Student: Which surface of the target, a DUF952 domain-containing protein from Pseudomonadota, does this nanobody cover?

Target: MSTIYKICPAEAWREAERAGAYRGSPDDQHDGFIHFSTAAQLGGTLAKHFAGQAGLVLVSAPAAAFGDVLRWEPSRGGDLFPHLYGDFDPKLAEVVTPLALDADGRHRLPEALS

Starting nanobody: EVQLLESGGGEVQPGGSLRLSCAASGFTDSTGPMHWYRQAPGKQREWVSTILDSGTAIYAESVKGRFTISRDNAKNTLYLQMSSLRAEDTAVYYCARLDRSGGPPFVWGQGTLVTVKP

The two are predicted to dock like this:
């Protein structure tokens, strides 16, 4: 049983909560699925795609909550990443944590994830 | 050897319909999602629709209500029924799927051209 994580702008998450569905980032919508990360993948995802960006939240959810529409698929490096084929229902989120930037412009992950 | 072969493209008037097919062969994992993408001249390839082996289907907003994806798992064939076609649907249509058996992780077909003419 594993926890998966979505990094997104706090404003987008608040809109998703009001709308009852998170539809993914523009890139997710272009690709046709919402990209999640495992705990081990978060550091790479933040460094590669979110460096220096303020106003982000880290949203956790149990992988099992999504059933058949969550698929583990290889990226360019061959590692498997969780891809959600559908909308992310905000009621399935377990913890929503603001991601603060350090003085160096790097995000601080919660200690349990580092 | 894994292969995807699209067919069914052609010329059609606005408002018309076409049905695309994609025959898949050589895959050792027959349970993965299957996808349609398209690429218009001068544009980046864009996602159109995906169907899971369970039958769950999802669509890009630009095609919802006009396109229907389906698959026949026994024939290992993916379909795209297109209706109410518009000029902006003109593109080469590609099917795609992941191959987890040790080849390239994402396998594409050669594409089939759909032209919506006035």
């Amino acid at each position: 049983m594993s926890t998966i994580y979505k990094i997104c702008p706090a404003e987008a998450w608040r809109e998703a909560e009001r709308a009852g569905a998170y539809r993914g980032s523009p890139d997710d919508q272009h690709d046709g699925f919402i990209h999640f990360s495992t705990a081990a993948q978060l550091g790479g995802t933040l460094a590669k795609h979110f460096a220096g960006q303020a106003g982000l939240v880290l949203v956790s959810a149990p992988a099992a909550a999504f059933g058949d529409v969550l698929r583990w698929e290889p990226s360019r490096g061959g590692d498997l990443f969780p891809h959600l084929y559908g909308d992310f229902d905000p009621k399935l989120a377990e913890v929503v944590t603001p991601l603060a930037l350090d003085a160096d412009g790097r995000h601080r992950l919660p200690e349990a994830l580092s | 050897e894994v292969q995807l072969l699209e067919s069914g493209g052609g010329e059609v008037q606005p408002g018309g319909s076409l049905r695309l097919s994609c025959a898949a062969s050589g895959f050792t994992d027959s349970t993965g999602p299957m996808h349609w993408y398209r690429q218009a001249p001068g544009k980046q390839r864009e996602w159109v629709s995906t169907i899971l082996d369970s039958g769950t289907a999802i669509y890009a907003e630009s095609v919802k209500g006009r396109f229907t994806i389906s698959r026949d798992n026994a024939k290992n064939t993916l379909y795209l029924q297109m209706s109410s076609l518009r000029a902006e649907d003109t593109a080469v249509y590609y099917c795609a799927r992941l191959d987890r058996s040790g080849g390239p992780p994402f396998v594409w077909g050669q594409g089939t051209l759909v032209t919506v003419k006035p």

Tutor: It covers the target's loop residues Asp68, Val69 and Tyr85, a strand carrying Arg71, Glu73 and Pro74, and a helix-to-loop stretch from His30 to Gly32. Numbering is sequential along each chain, with no antibody scheme. The structures and binding effects are all model predictions, so experiments might show something different.

Student: How does the nanobody mutation I58Y, in CDR2, fare?

Tutor: It scores far below the baseline, meaning the best design so far, here the starting one. Ile58 rests against target Tyr85, whereas the mutant has no reliable predicted placement. A long aromatic side chain may not fit where the compact, branched one does.

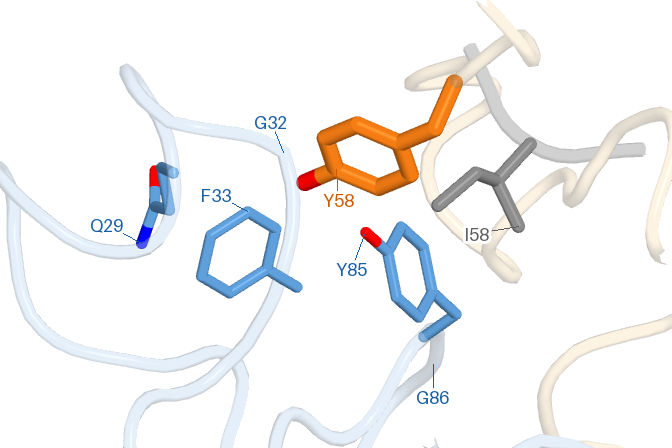
I58Y, with the old side chain gray, the new one orange, and target Gln29, Gly32, Phe33, Tyr85 and Gly86 blue. Here and below, any dashes link polar atoms that lie close in one sampled model; the description keeps to bonds found in a majority of the models.

Student: What about S54G, in the same loop?

Tutor: This mutant is a far poorer predicted binder. Ser54 hydrogen-bonds to target Asp68. Glycine has no hydroxyl to offer and makes a loop more flexible, and either could explain why the complex becomes uncertain.

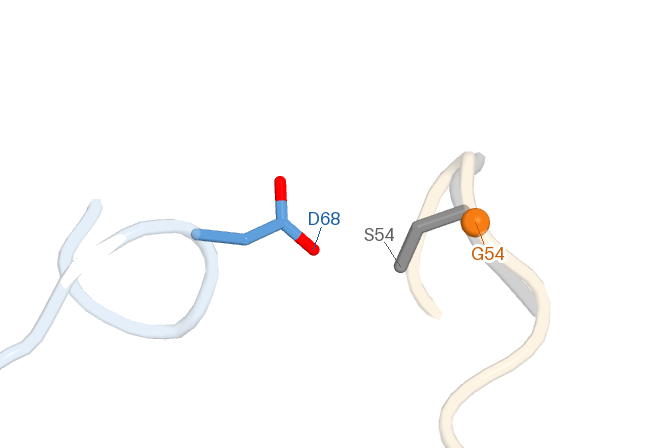
S54G beside target Asp68.

Student: And S54V?

Tutor: It scores below the baseline, though the drop is smaller than with glycine. Valine also lacks a hydroxyl for target Asp68, but may keep the loop stiffer. That is only an inference, since its contacts cannot be assigned with confidence.

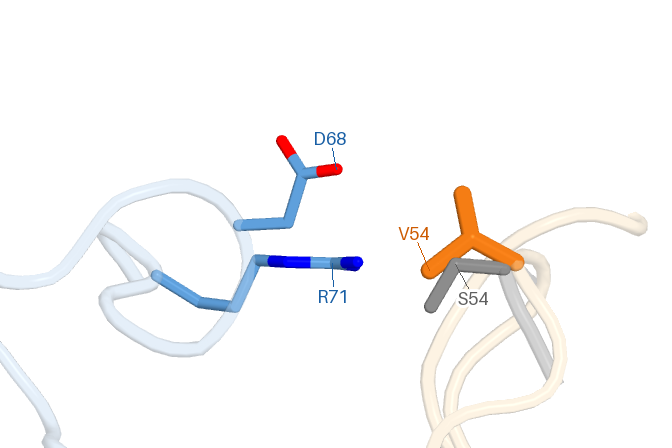
S54V with target Asp68 and Arg71.

Student: What does H35F do in CDR1?

Tutor: It makes a much poorer predicted binder. His35 lies against target Tyr85, and with phenylalanine the nanobody has no clear position. The site may need histidine's smaller ring or its polar nitrogens.

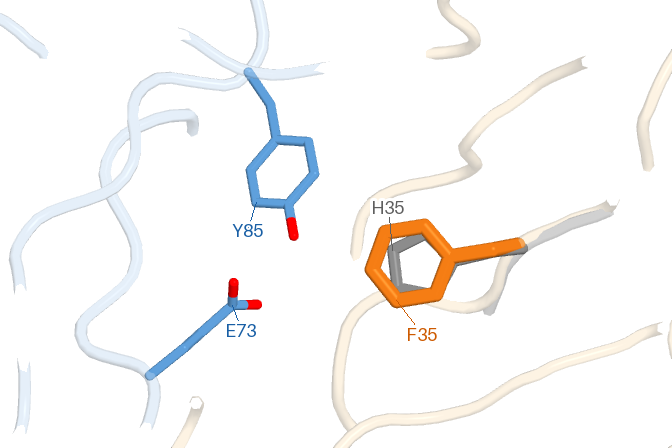
H35F near target Glu73 and Tyr85.

Student: How about P105Y, in CDR3?

Tutor: That scores far below the baseline. Pro105 has no consistent contact with the target and the mutant's placement is uncertain, so contacts don't explain the loss. Proline restricts the backbone and may help shape CDR3.

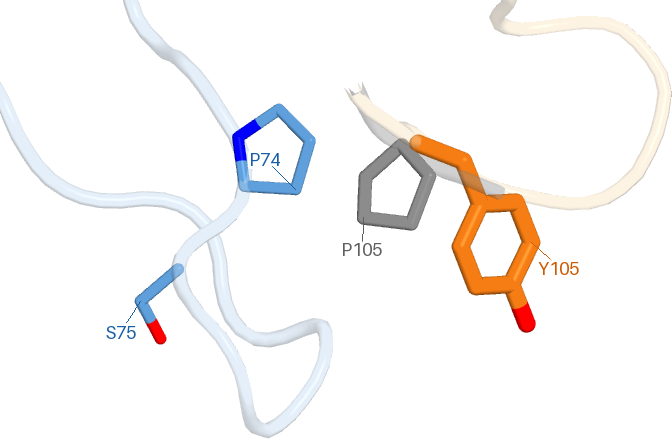
P105Y with target Pro74 and Ser75.

Student: What happens with P33F, in CDR1?

Tutor: The result is a far poorer predicted binder, with no dependable bound arrangement. The nanobody's Pro33 sits against target Tyr85. Phenylalanine adds bulk and removes the backbone restraint, probably disturbing a close fit.

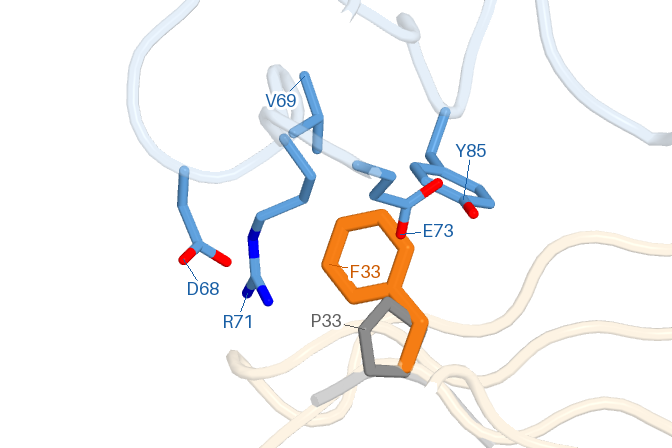
P33F among target Asp68, Val69, Arg71, Glu73 and Tyr85.

Student: And L98I, in CDR3?

Tutor: This one scores above the baseline and takes its place. Leu98 touches target Glu73 and Pro74, and so does Ile98, so the gain involves no new partner at that position. Isoleucine is the same size but branches closer to the backbone, which may steady the loop or fit this strand more snugly.

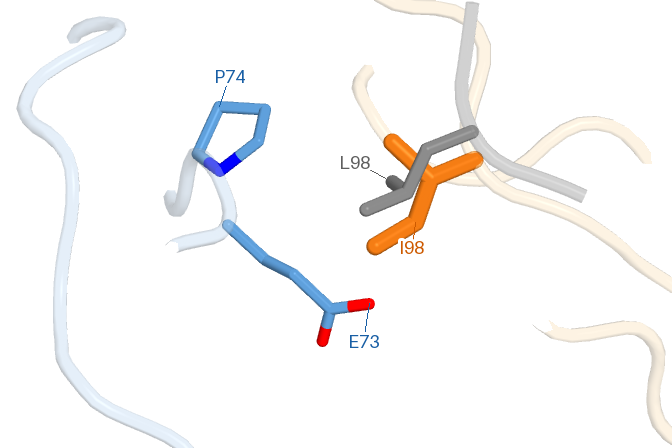
L98I beside target Glu73 and Pro74.

Student: With L98I carried forward, what does S54Y do?

Tutor: It gives a far poorer predicted binder whose contacts are unclear. Tyrosine has a hydroxyl, but at the end of a large ring, probably too far out to reproduce serine's hydrogen bond to target Asp68.

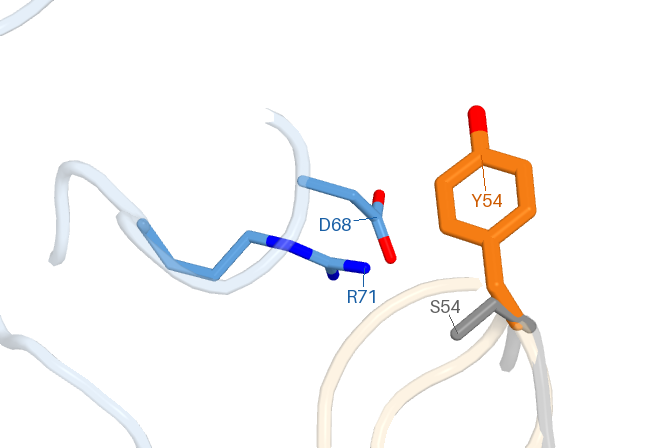
S54Y near target Asp68 and Arg71.

Student: How does P33A compare?

Tutor: It scores far below the baseline. In the baseline Pro33 meets target Glu73 as well as Tyr85, while the alanine mutant cannot be placed reliably. Since a small and a large replacement both lose, proline's particular shape and rigidity seem to matter beyond size.

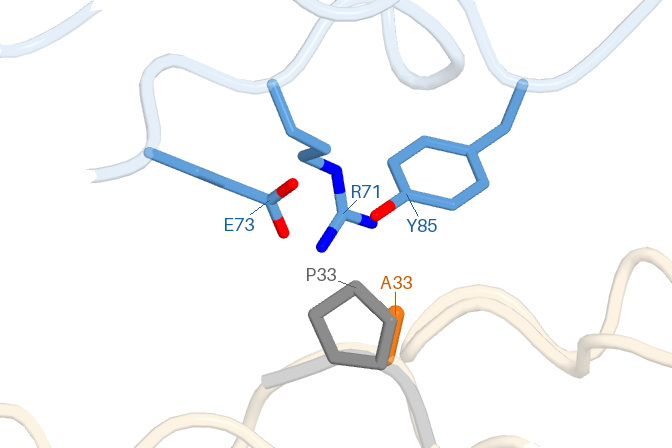
P33A with target Arg71, Glu73 and Tyr85.

Student: What about L52W, in CDR2?

Tutor: The mutant is a poorer predicted binder. Leu52 nestles against target Val69, Arg71 and Tyr85, a setting that suits a medium aliphatic side chain. Tryptophan leaves the complex ill defined, perhaps because its rigid double ring is too broad.

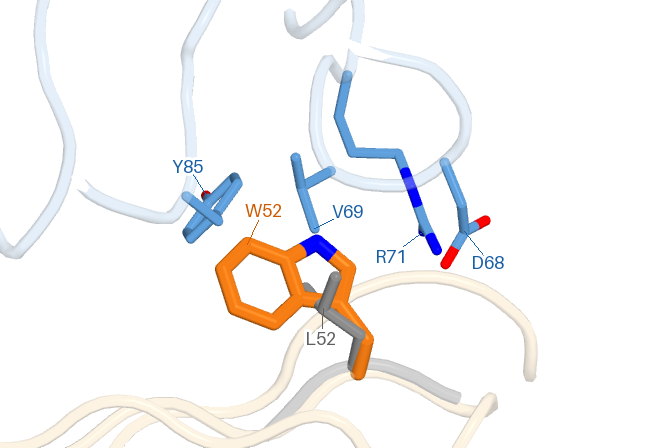
L52W among target Asp68, Val69, Arg71 and Tyr85.

Student: And its neighbor, with D53L?

Tutor: That mutant scores far below the baseline and has no trustworthy placement. Asp53 forms a salt bridge with target Arg71. Leucine has a similar branched outline but no charge, so losing that pairing is the likely cost.

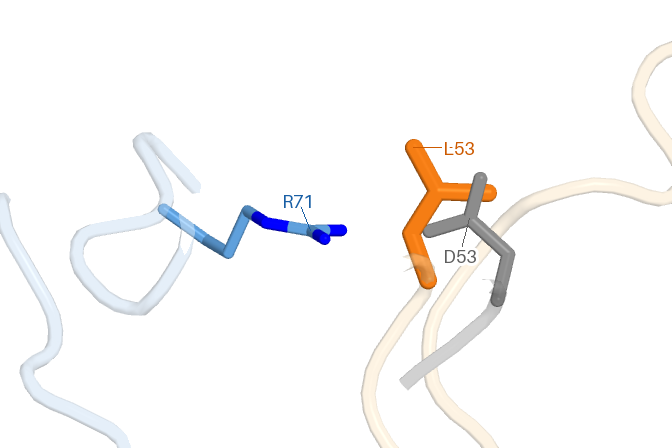
D53L beside target Arg71.

Student: How does H35Y turn out?

Tutor: It is a much poorer predicted binder. The contact of His35 with target Tyr85 again gives way to an uncertain complex. Tyrosine's polar hydroxyl brings no rescue, suggesting that both six-membered rings are too large or lack something specific to histidine.

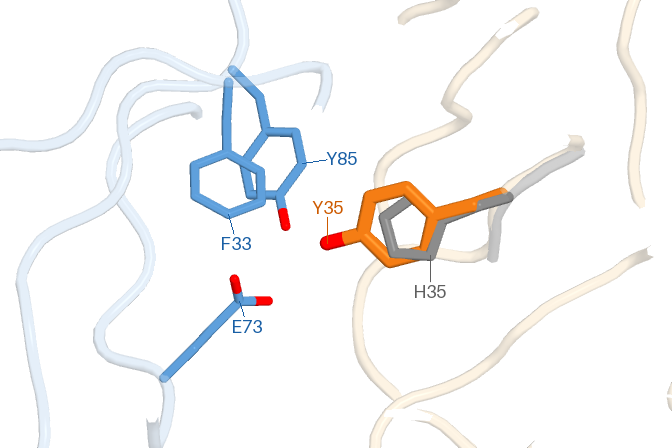
H35Y near target Phe33, Glu73 and Tyr85.

Student: What is the effect of S54D?

Tutor: It scores far below the baseline, with no clear binding geometry. Aspartate would put a negative charge where serine hydrogen-bonds to target Asp68, itself negative. Repulsion may add to the problem that glycine, valine and tyrosine appear to share: none supplies a short hydrogen-bond donor side chain.

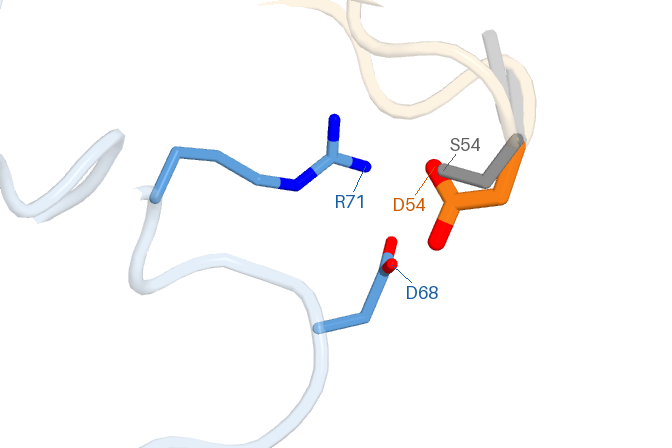
S54D with target Asp68 and Arg71.

Student: What does I58Y do on the baseline that carries L98I?

Tutor: Here too it is a far poorer predicted binder. Ile58 still leans on target Tyr85, and the mutant again has no convincing position. The CDR3 mutation apparently does nothing to accommodate tyrosine in CDR2.

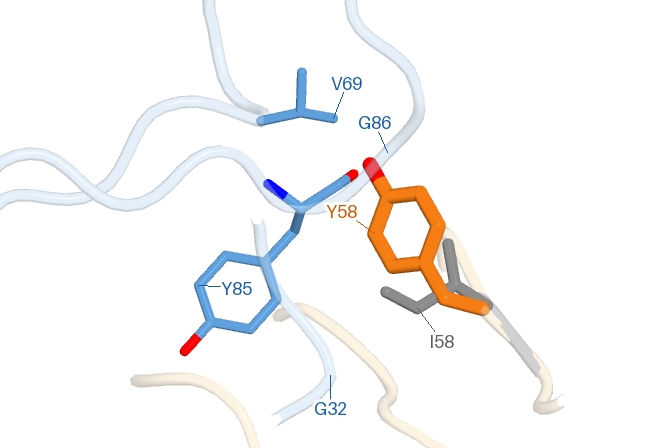
I58Y among target Gly32, Val69, Tyr85 and Gly86.

Student: How about F106W, in CDR3?

Tutor: It is a better predicted binder and joins L98I in the baseline. Phe106 makes no lasting contact with the target, but Trp106 lies against target Phe33. The larger indole plausibly spans a gap that phenylalanine cannot, burying more nonpolar surface.

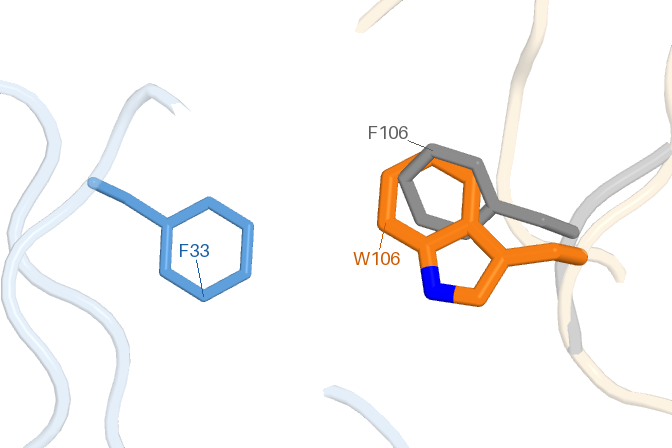
F106W beside target Phe33.

Student: And G32D, in CDR1, on top of L98I/F106W?

Tutor: The mutant scores above the baseline, so this mutation is kept too. Neither Gly32 nor Asp32 of the nanobody touches the target consistently, so contacts leave the gain unexplained. Replacing glycine might limit the loop's flexibility.

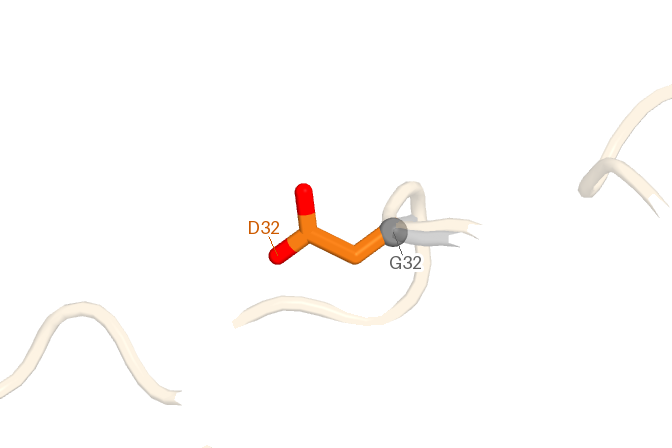
G32D, with no target residue close enough to be drawn.

Student: What does T50I do in CDR2?

Tutor: It scores far below the baseline. Thr50 touches target Tyr85, and with isoleucine the binding arrangement is uncertain. Both side chains branch near the backbone, so the extra bulk or the missing hydroxyl is the likelier cause.

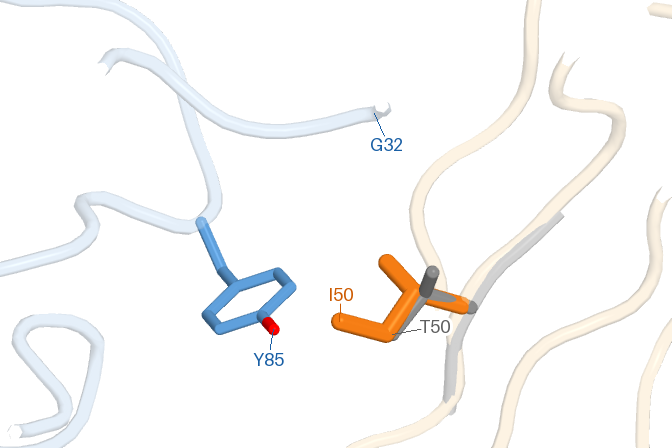
T50I near target Gly32 and Tyr85.

Student: Which design is best overall?

Tutor: G32D/L98I/F106W, a far better predicted binder than the starting nanobody, with a confidently modelled interface.

Its sequence: EVQLLESGGGEVQPGGSLRLSCAASGFTDSTDPMHWYRQAPGKQREWVSTILDSGTAIYAESVKGRFTISRDNAKNTLYLQMSSLRAEDTAVYYCARIDRSGGPPWVWGQGTLVTVKP

Its modelled contacts also include a hydrogen bond from the backbone of nanobody Thr31 to target Arg71, another from nanobody Arg100 to the backbone of target Trp72, and nanobody Pro105 resting on target Pro74. None of these can be credited to a particular mutation.

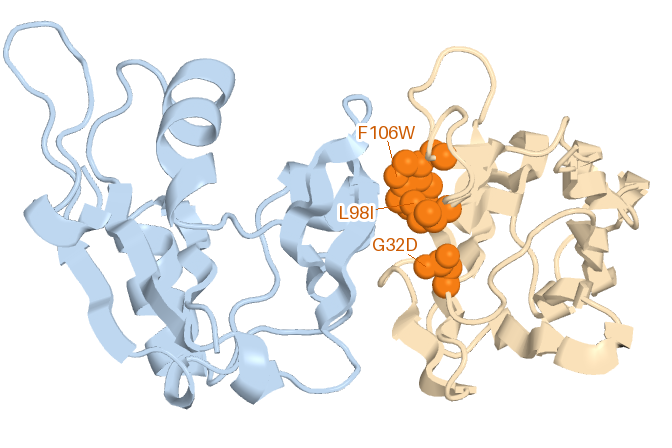
The whole final complex, with the target pale blue, the nanobody pale orange, and the G32D/L98I/F106W side chains as orange spheres.

Student: So what does this target want from a binder?

Tutor: The predictions favor a close fit around target Tyr85, supplied by the nanobody's modestly sized Pro33, His35, Thr50, Leu52 and Ile58. Beside that cluster they favor a negative charge at nanobody position 53 for target Arg71, and a small hydroxyl side chain at 54 for target Asp68. In CDR3 they prefer isoleucine at 98, against target Glu73 and Pro74, and tryptophan at 106, against target Phe33. Aspartate at nanobody position 32 helps without a steady contact. Framework Tyr37 and Trp47 meet the target's His30 to Gly32 stretch, though no mutant tests them.

They disfavor bulkier side chains around target Tyr85, replacing the nanobody's prolines at 33 and 105, and giving up either polar pairing in CDR2. Added size is tolerated here only at positions with no steady contact beforehand, and P105Y shows that even those may not accept it.